The site on this bacterial Activator of Hsp90 ATPase homologue 1/2-like C-terminal domain-containing protein poses a mixed chemical problem: aromatic and aliphatic side chains lie among loops rich in acids and serines. A binder must cover the nonpolar surface without leaving polar groups buried and unpaired. All structures and binding effects described here are model predictions, and experiments might show otherwise.

The target sequence is: MKESDRIKVSVMVEAPLDFVWTCWVTPKHITQWNHASPDWHTPGATNDLKEDGRFSYRMEAKDGSVGFDFEGTYTEIKEKERIAFTLDDGRGVRVLFIPKEDGVLVEETFDPEEENSKELQRSGWQAILNSFKTYVESKNK

The starting binder, a nanobody numbered sequentially along its chain, is: QVQLQESGGGLVQPGGSLRLSCAASGTDSLLFDLGWYRQAPGKERELVASIPLFGRKFYAESVEGRFTISRDNVKNTLYLQMNSLKPEDTAMYYCRDFSSGSWGQGTQVTVSS

Each variant is compared with the parent sequence, meaning the best design up to that point.

The first variant swaps proline 52 to leucine in the binder's CDR2, where proline touches the target's Phe68. The complex is predicted to be more tightly bound, and Leu52 is carried forward. Leucine also reaches the target's Trp40 and Val66, and its backbone hydrogen-bonds to Asn116. The loop resettles: binder Leu53 loses contacts, while the backbones of Phe54 and Gly55 bond to the target's Arg91 and Glu113. Longer nonpolar reach and a freer backbone may both contribute.

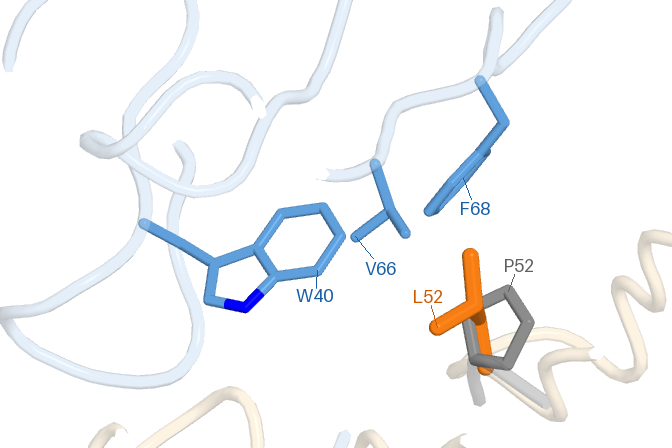
Proline 52 to leucine beside target Trp40, Val66 and Phe68, with the old side chain gray, the new one orange and target residues blue. Each close-up shows one of several predicted models, with close polar atoms joined by dashes; a bond that most other predictions lack is treated as absent in the text.

The next swap, lysine 57 to asparagine, replaces a CDR2 residue that forms a salt bridge with the target's Glu115. Against the parent sequence, predicted binding is equivalent, and lysine stays. Asn57 hardly reaches Glu115, and neighboring CDR2 contacts rearrange. The salt bridge may be worth little, as is common where water competes for the charges.

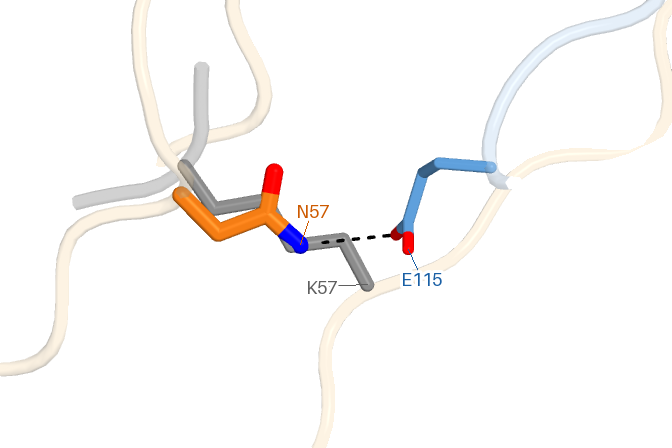
Lysine 57 to asparagine near target Glu115.

Another variant combines phenylalanine 32 to valine, leucine 53 to isoleucine and phenylalanine 54 to isoleucine. Phe32, in CDR1, lies against the target's Ala36, Ser123, Gly124 and Ala127. In CDR2, Leu53 touches target Gly124, and Phe54 sits among Met59, Phe68, Phe70 and Trp125. The target is expected to find this a far looser partner, and it is dropped. No reliable bound arrangement emerges. Losing aromatic bulk is a plausible cause, but no single swap can be blamed.

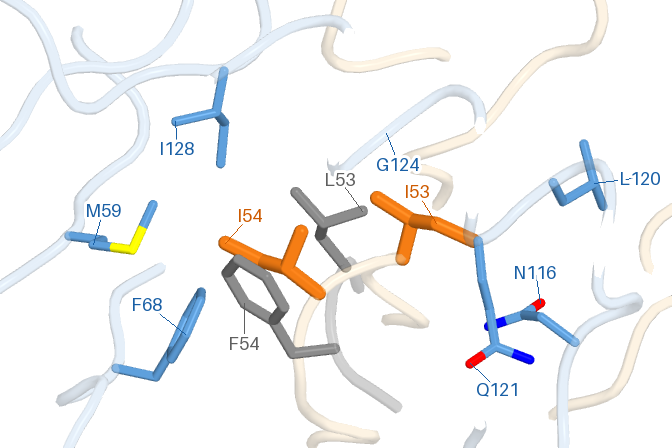
Leucine 53 to isoleucine and phenylalanine 54 to isoleucine, with target residues including Met59, Phe68, Leu120 and Gly124.

Leucine 52 to threonine alters the binder's contact with target Trp40, Val66 and Phe68. Introducing it sharply lowers predicted affinity, so leucine remains. The binder cannot be placed with confidence. A short, polar, beta-branched side chain probably covers this hydrophobic patch poorly.

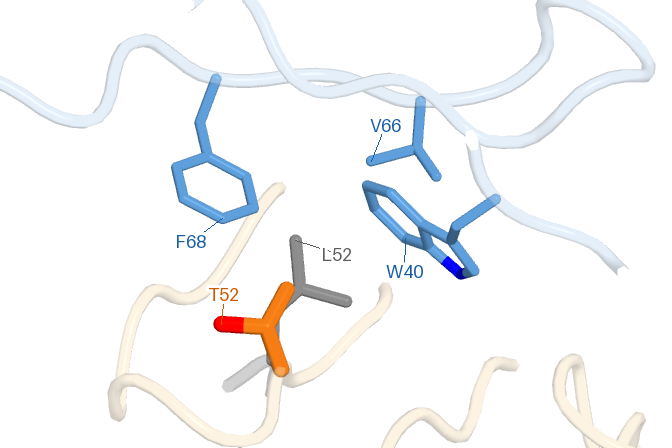
Leucine 52 to threonine with target Trp40, Val66 and Phe68.

Leucine 52 to isoleucine changes the shape of the side chain facing that same patch. The modelled complex seems more loosely bound, and the swap is discarded. Ile52 keeps the target's Trp40 and Phe68 but loses Val66 and the backbone bond to Asn116. Since these residues are isomers, branching next to the backbone is the likely problem.

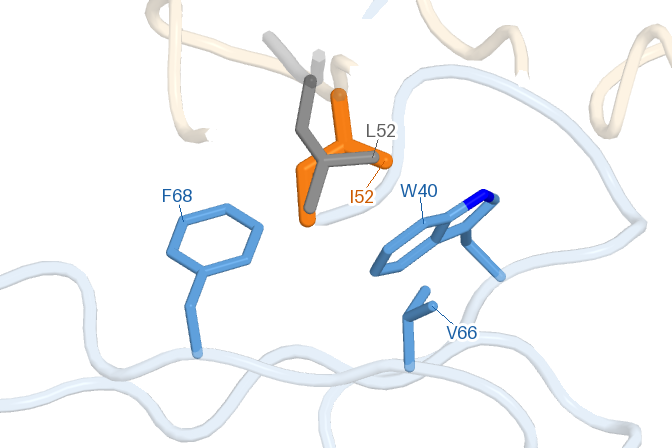
Leucine 52 to isoleucine with target Trp40, Val66 and Phe68.

Leucine 52 to phenylalanine puts a ring where leucine meets the target's Trp40, Val66 and Phe68. Relative to the parent sequence, computed binding is stronger, and Phe52 is adopted. It retains all of leucine's partners, while the binder's framework Asn73 gains a hydrogen bond to the backbone of target Ser117. A broad ring probably fits the aromatic surroundings more fully.

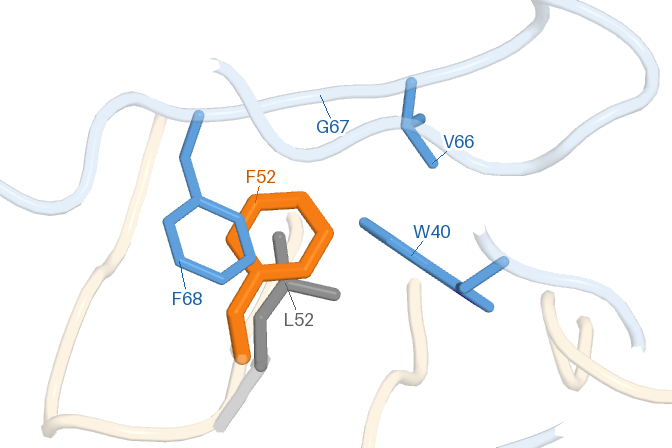
Leucine 52 to phenylalanine with target Trp40, Val66, Gly67 and Phe68.

Phenylalanine 52 to methionine replaces that ring, and its contacts with the patch, with a flexible chain. The target is predicted to find this a looser partner, so phenylalanine stays. Met52 misses the target's Trp40, and binder Asn73 loses its bond to Ser117. Hydrophobicity alone appears insufficient to span the patch.

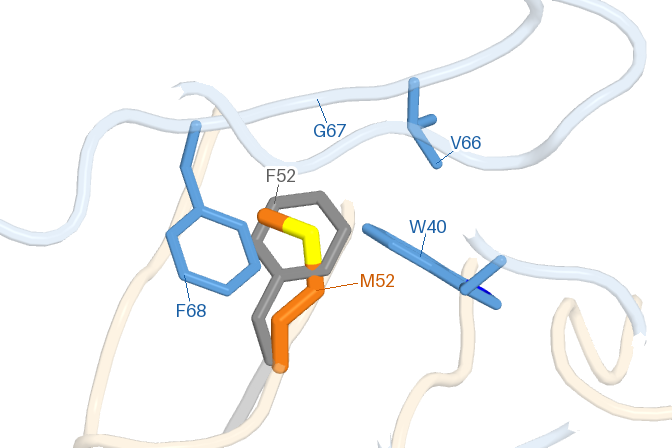
Phenylalanine 52 to methionine with target Trp40, Val66, Gly67 and Phe68.

The following variant pairs aspartate 33 to asparagine in CDR1 with serine 99 to aspartate in CDR3. Asp33 touches the target's Trp40, and Ser99 hydrogen-bonds to its Ser37. Introducing the pair raises predicted affinity, and both are retained. Asn33 still touches Trp40, Asp99 bonds to both Ser37 and Trp40, and the backbone of binder Phe98 also bonds to Trp40. The gain could reflect these bonds, removal of a charge beside the indole ring, or both.

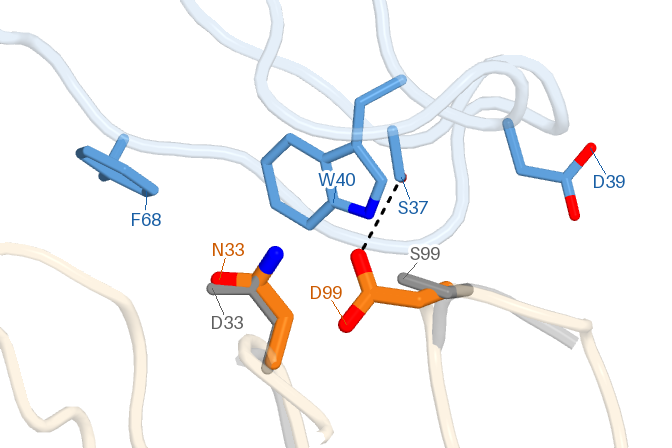
Aspartate 33 to asparagine and serine 99 to aspartate near target Ser37, Asp39, Trp40 and Phe68.

In CDR1, leucine 31 to serine accompanies phenylalanine 32 to arginine. Leu31 only grazes the target's Leu120, whereas Phe32 covers Ala36 and the helix from Leu120 to Ala127. The predicted complex is much more loosely bound, and neither swap is kept. Ser31 remains peripheral. Arg32 hydrogen-bonds to target Ser123 but loses Ala36 and Ala127, and the binder's bonds from Phe52 to Asn116 and Asn73 to Ser117 disappear. A charge on this largely nonpolar surface is the likelier culprit, although the swaps are not separated.

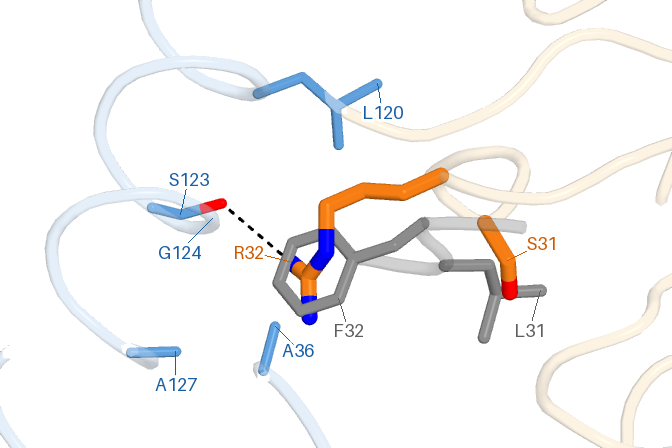
Leucine 31 to serine and phenylalanine 32 to arginine with target Ala36, Leu120, Ser123, Gly124 and Ala127.

Glycine 55 to alanine adds a methyl group where the CDR2 backbone bonds to the target's Glu113. Compared with the parent sequence, predicted binding is equivalent, and glycine remains. Ala55 gives up that bond but touches target Phe68, while binder Phe54 reaches Ile128. The gains and the loss may cancel.

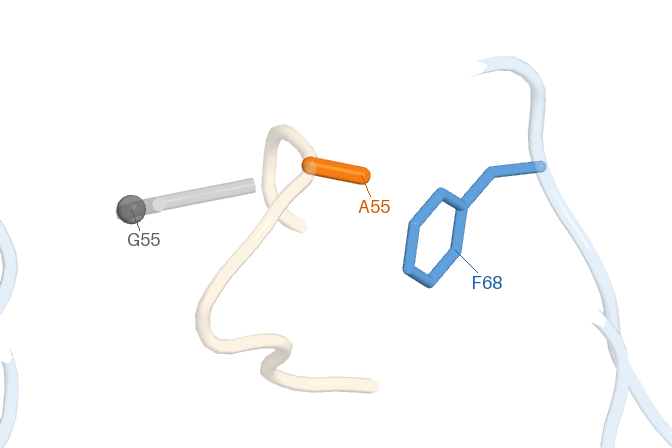
Glycine 55 to alanine near target Phe68, with the old binder laid onto the new pose.

Leucine 30 to proline, arginine 56 to lysine and lysine 57 to isoleucine come next, together. In CDR1, Leu30 touches the target's Glu119 and Leu120. In CDR2, Arg56 rests against target Phe68 and bonds to the Asp69 backbone, while Lys57 pairs with Glu115. The target is expected to find this a tighter partner, and all three swaps enter the parent sequence. Pro30 shifts to target Ser123, Lys56 preserves arginine's contacts, and Ile57 touches Glu115 without a salt bridge. Proline may stiffen CDR1, but the contacts neither explain the gain nor single out a swap.

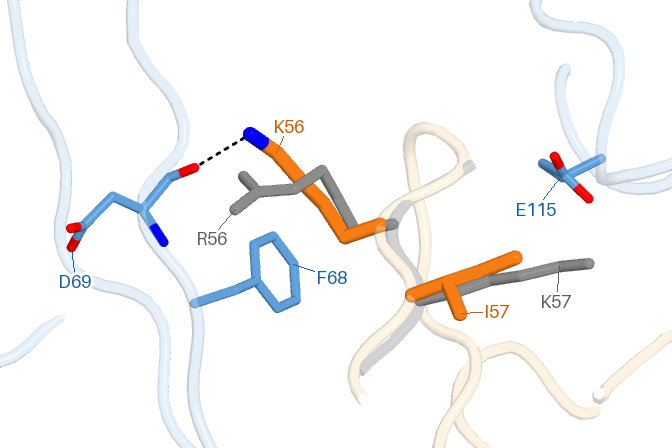
Arginine 56 to lysine and lysine 57 to isoleucine with target Phe68, Asp69 and Glu115.

Glycine 55 to alanine returns alongside arginine 96 to glutamine. The glycine backbone bonds to target Glu113, and Arg96, in CDR3, forms a salt bridge with target Asp63. Introducing both lowers computed affinity, and they are set aside. Gln96 scarcely meets Asp63, Ala55 again trades Glu113 for Phe68, and binder Phe54 loses Met59 and Arg91. Since alanine alone was neutral, the lost salt bridge is suspect, though that comparison used an earlier parent sequence.

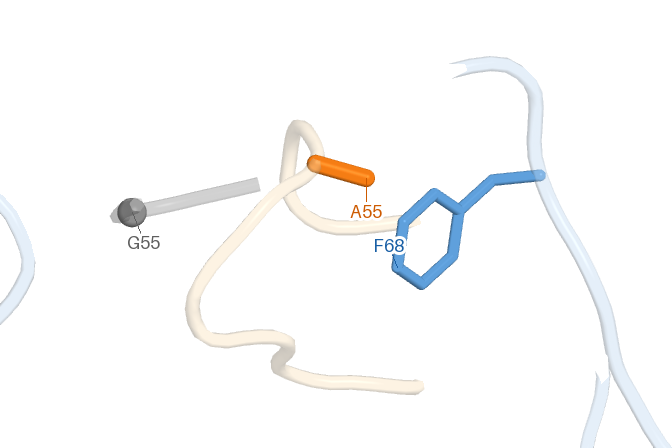
Glycine 55 to alanine beside target Phe68, with the old binder superimposed on the new pose.

Phenylalanine 54 to tyrosine adds a hydroxyl to the binder ring lodged among target Met59, Phe68, Phe70 and Trp125. The modelled complex seems just as tightly bound, and phenylalanine is kept. Tyr54 preserves those contacts and the backbone bond to target Arg91. The ring apparently does the work, with the hydroxyl finding no new partner.

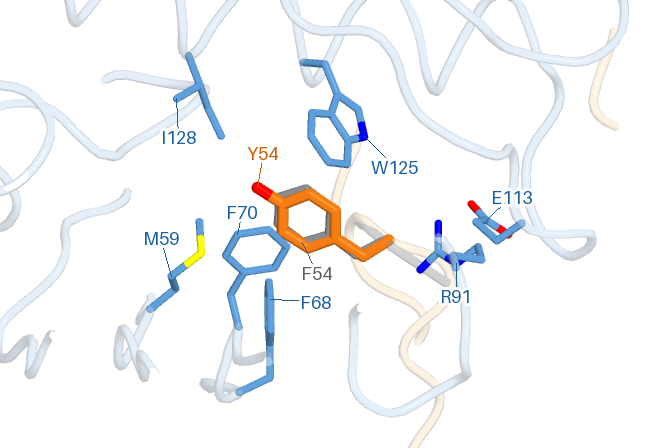
Phenylalanine 54 to tyrosine with target residues including Met59, Phe68, Phe70, Arg91 and Trp125.

Asparagine 33 to serine shortens a CDR1 side chain next to the target's Trp40. Set against the parent sequence, predicted binding is equivalent, so asparagine stays. Ser33 also touches Trp40, suggesting that either small, neutral, polar residue serves.

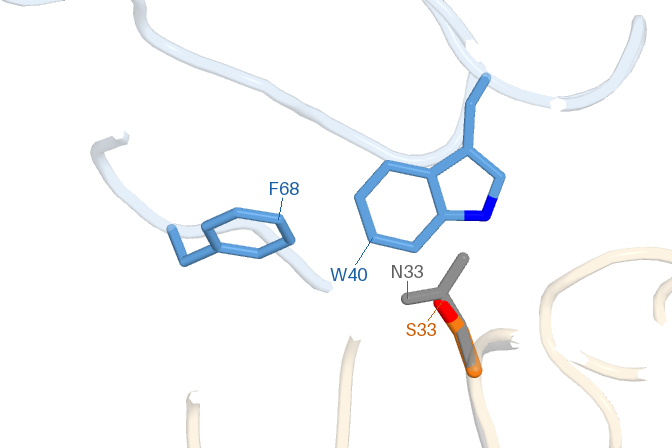
Asparagine 33 to serine near target Trp40 and Phe68.

In CDR3, aspartate 99 to histidine is combined with serine 100 to asparagine. Asp99 hydrogen-bonds to the target's Ser37, and Ser100 only brushes its Asp39. The target is predicted to find this a looser partner, and the pair is rejected. His99 keeps the bond and Asn100 remains marginal, so the contacts leave the decline unexplained.

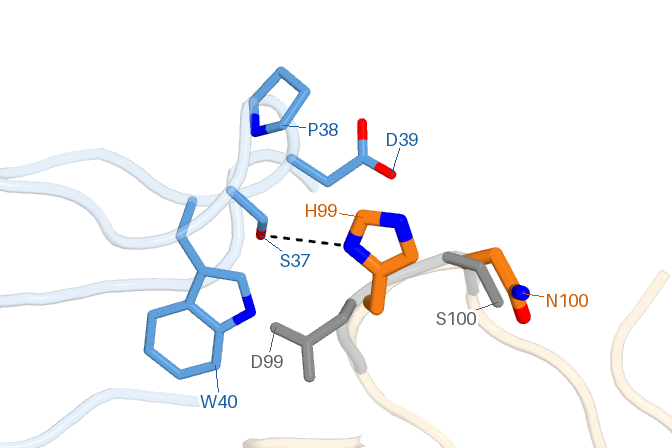
Aspartate 99 to histidine and serine 100 to asparagine with target Ser37, Pro38, Asp39 and Trp40.

Asparagine 33 to valine places a nonpolar side chain where the binder's amide meets target Trp40. Introducing it lowers predicted affinity, and asparagine remains. Val33 still touches Trp40 and binder Arg96 gains a bond to Ser65, but binder Phe58 leaves Phe68 and Arg71 loses its bond to Asn116. Valine's branching or lack of polarity may shift how the binder sits.

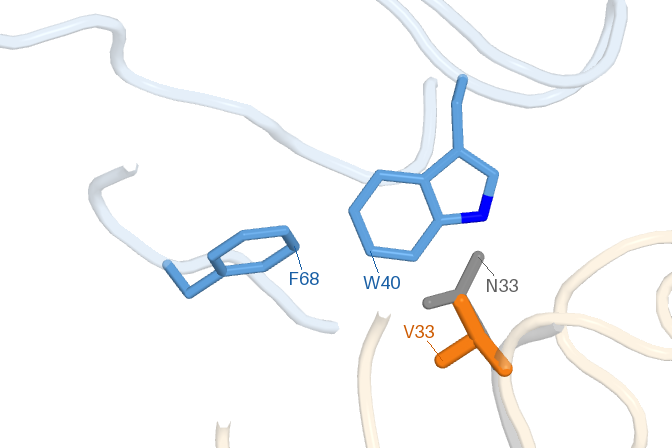
Asparagine 33 to valine near target Trp40 and Phe68.

The best design overall carries Pro30, Asn33, Phe52, Lys56, Ile57 and Asp99. It is predicted to bind far better than the starting nanobody, with a confidently modelled interface.

Its sequence is: QVQLQESGGGLVQPGGSLRLSCAASGTDSPLFNLGWYRQAPGKERELVASIFLFGKIFYAESVEGRFTISRDNVKNTLYLQMNSLKPEDTAMYYCRDFDSGSWGQGTQVTVSS

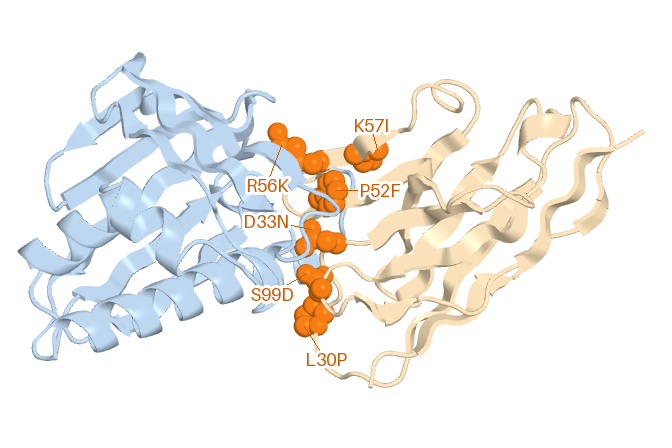
The final complex, with the target pale blue, the binder pale orange and side chains that differ from the start as orange spheres.

For this target, the predictions favor an aromatic core. Binder position 52 does best with phenylalanine across target Trp40, Val66 and Phe68; leucine and methionine do less well, and beta-branched residues fall below leucine. Position 54 accepts phenylalanine or tyrosine against target Met59, Phe68, Phe70 and Trp125. Phe32 appears worth preserving against the target helix, although it was only changed in combination.

Around that core, the predictions favor asparagine or serine at binder position 33 and, more tentatively, Arg96 opposite target Asp63 and Asp99 beside target Ser37. Position 57 appears not to need a positive charge. The changes to avoid are threonine or isoleucine at 52, valine at 33 and, on less direct evidence, replacing the rings at 32 and 54 with smaller or charged side chains.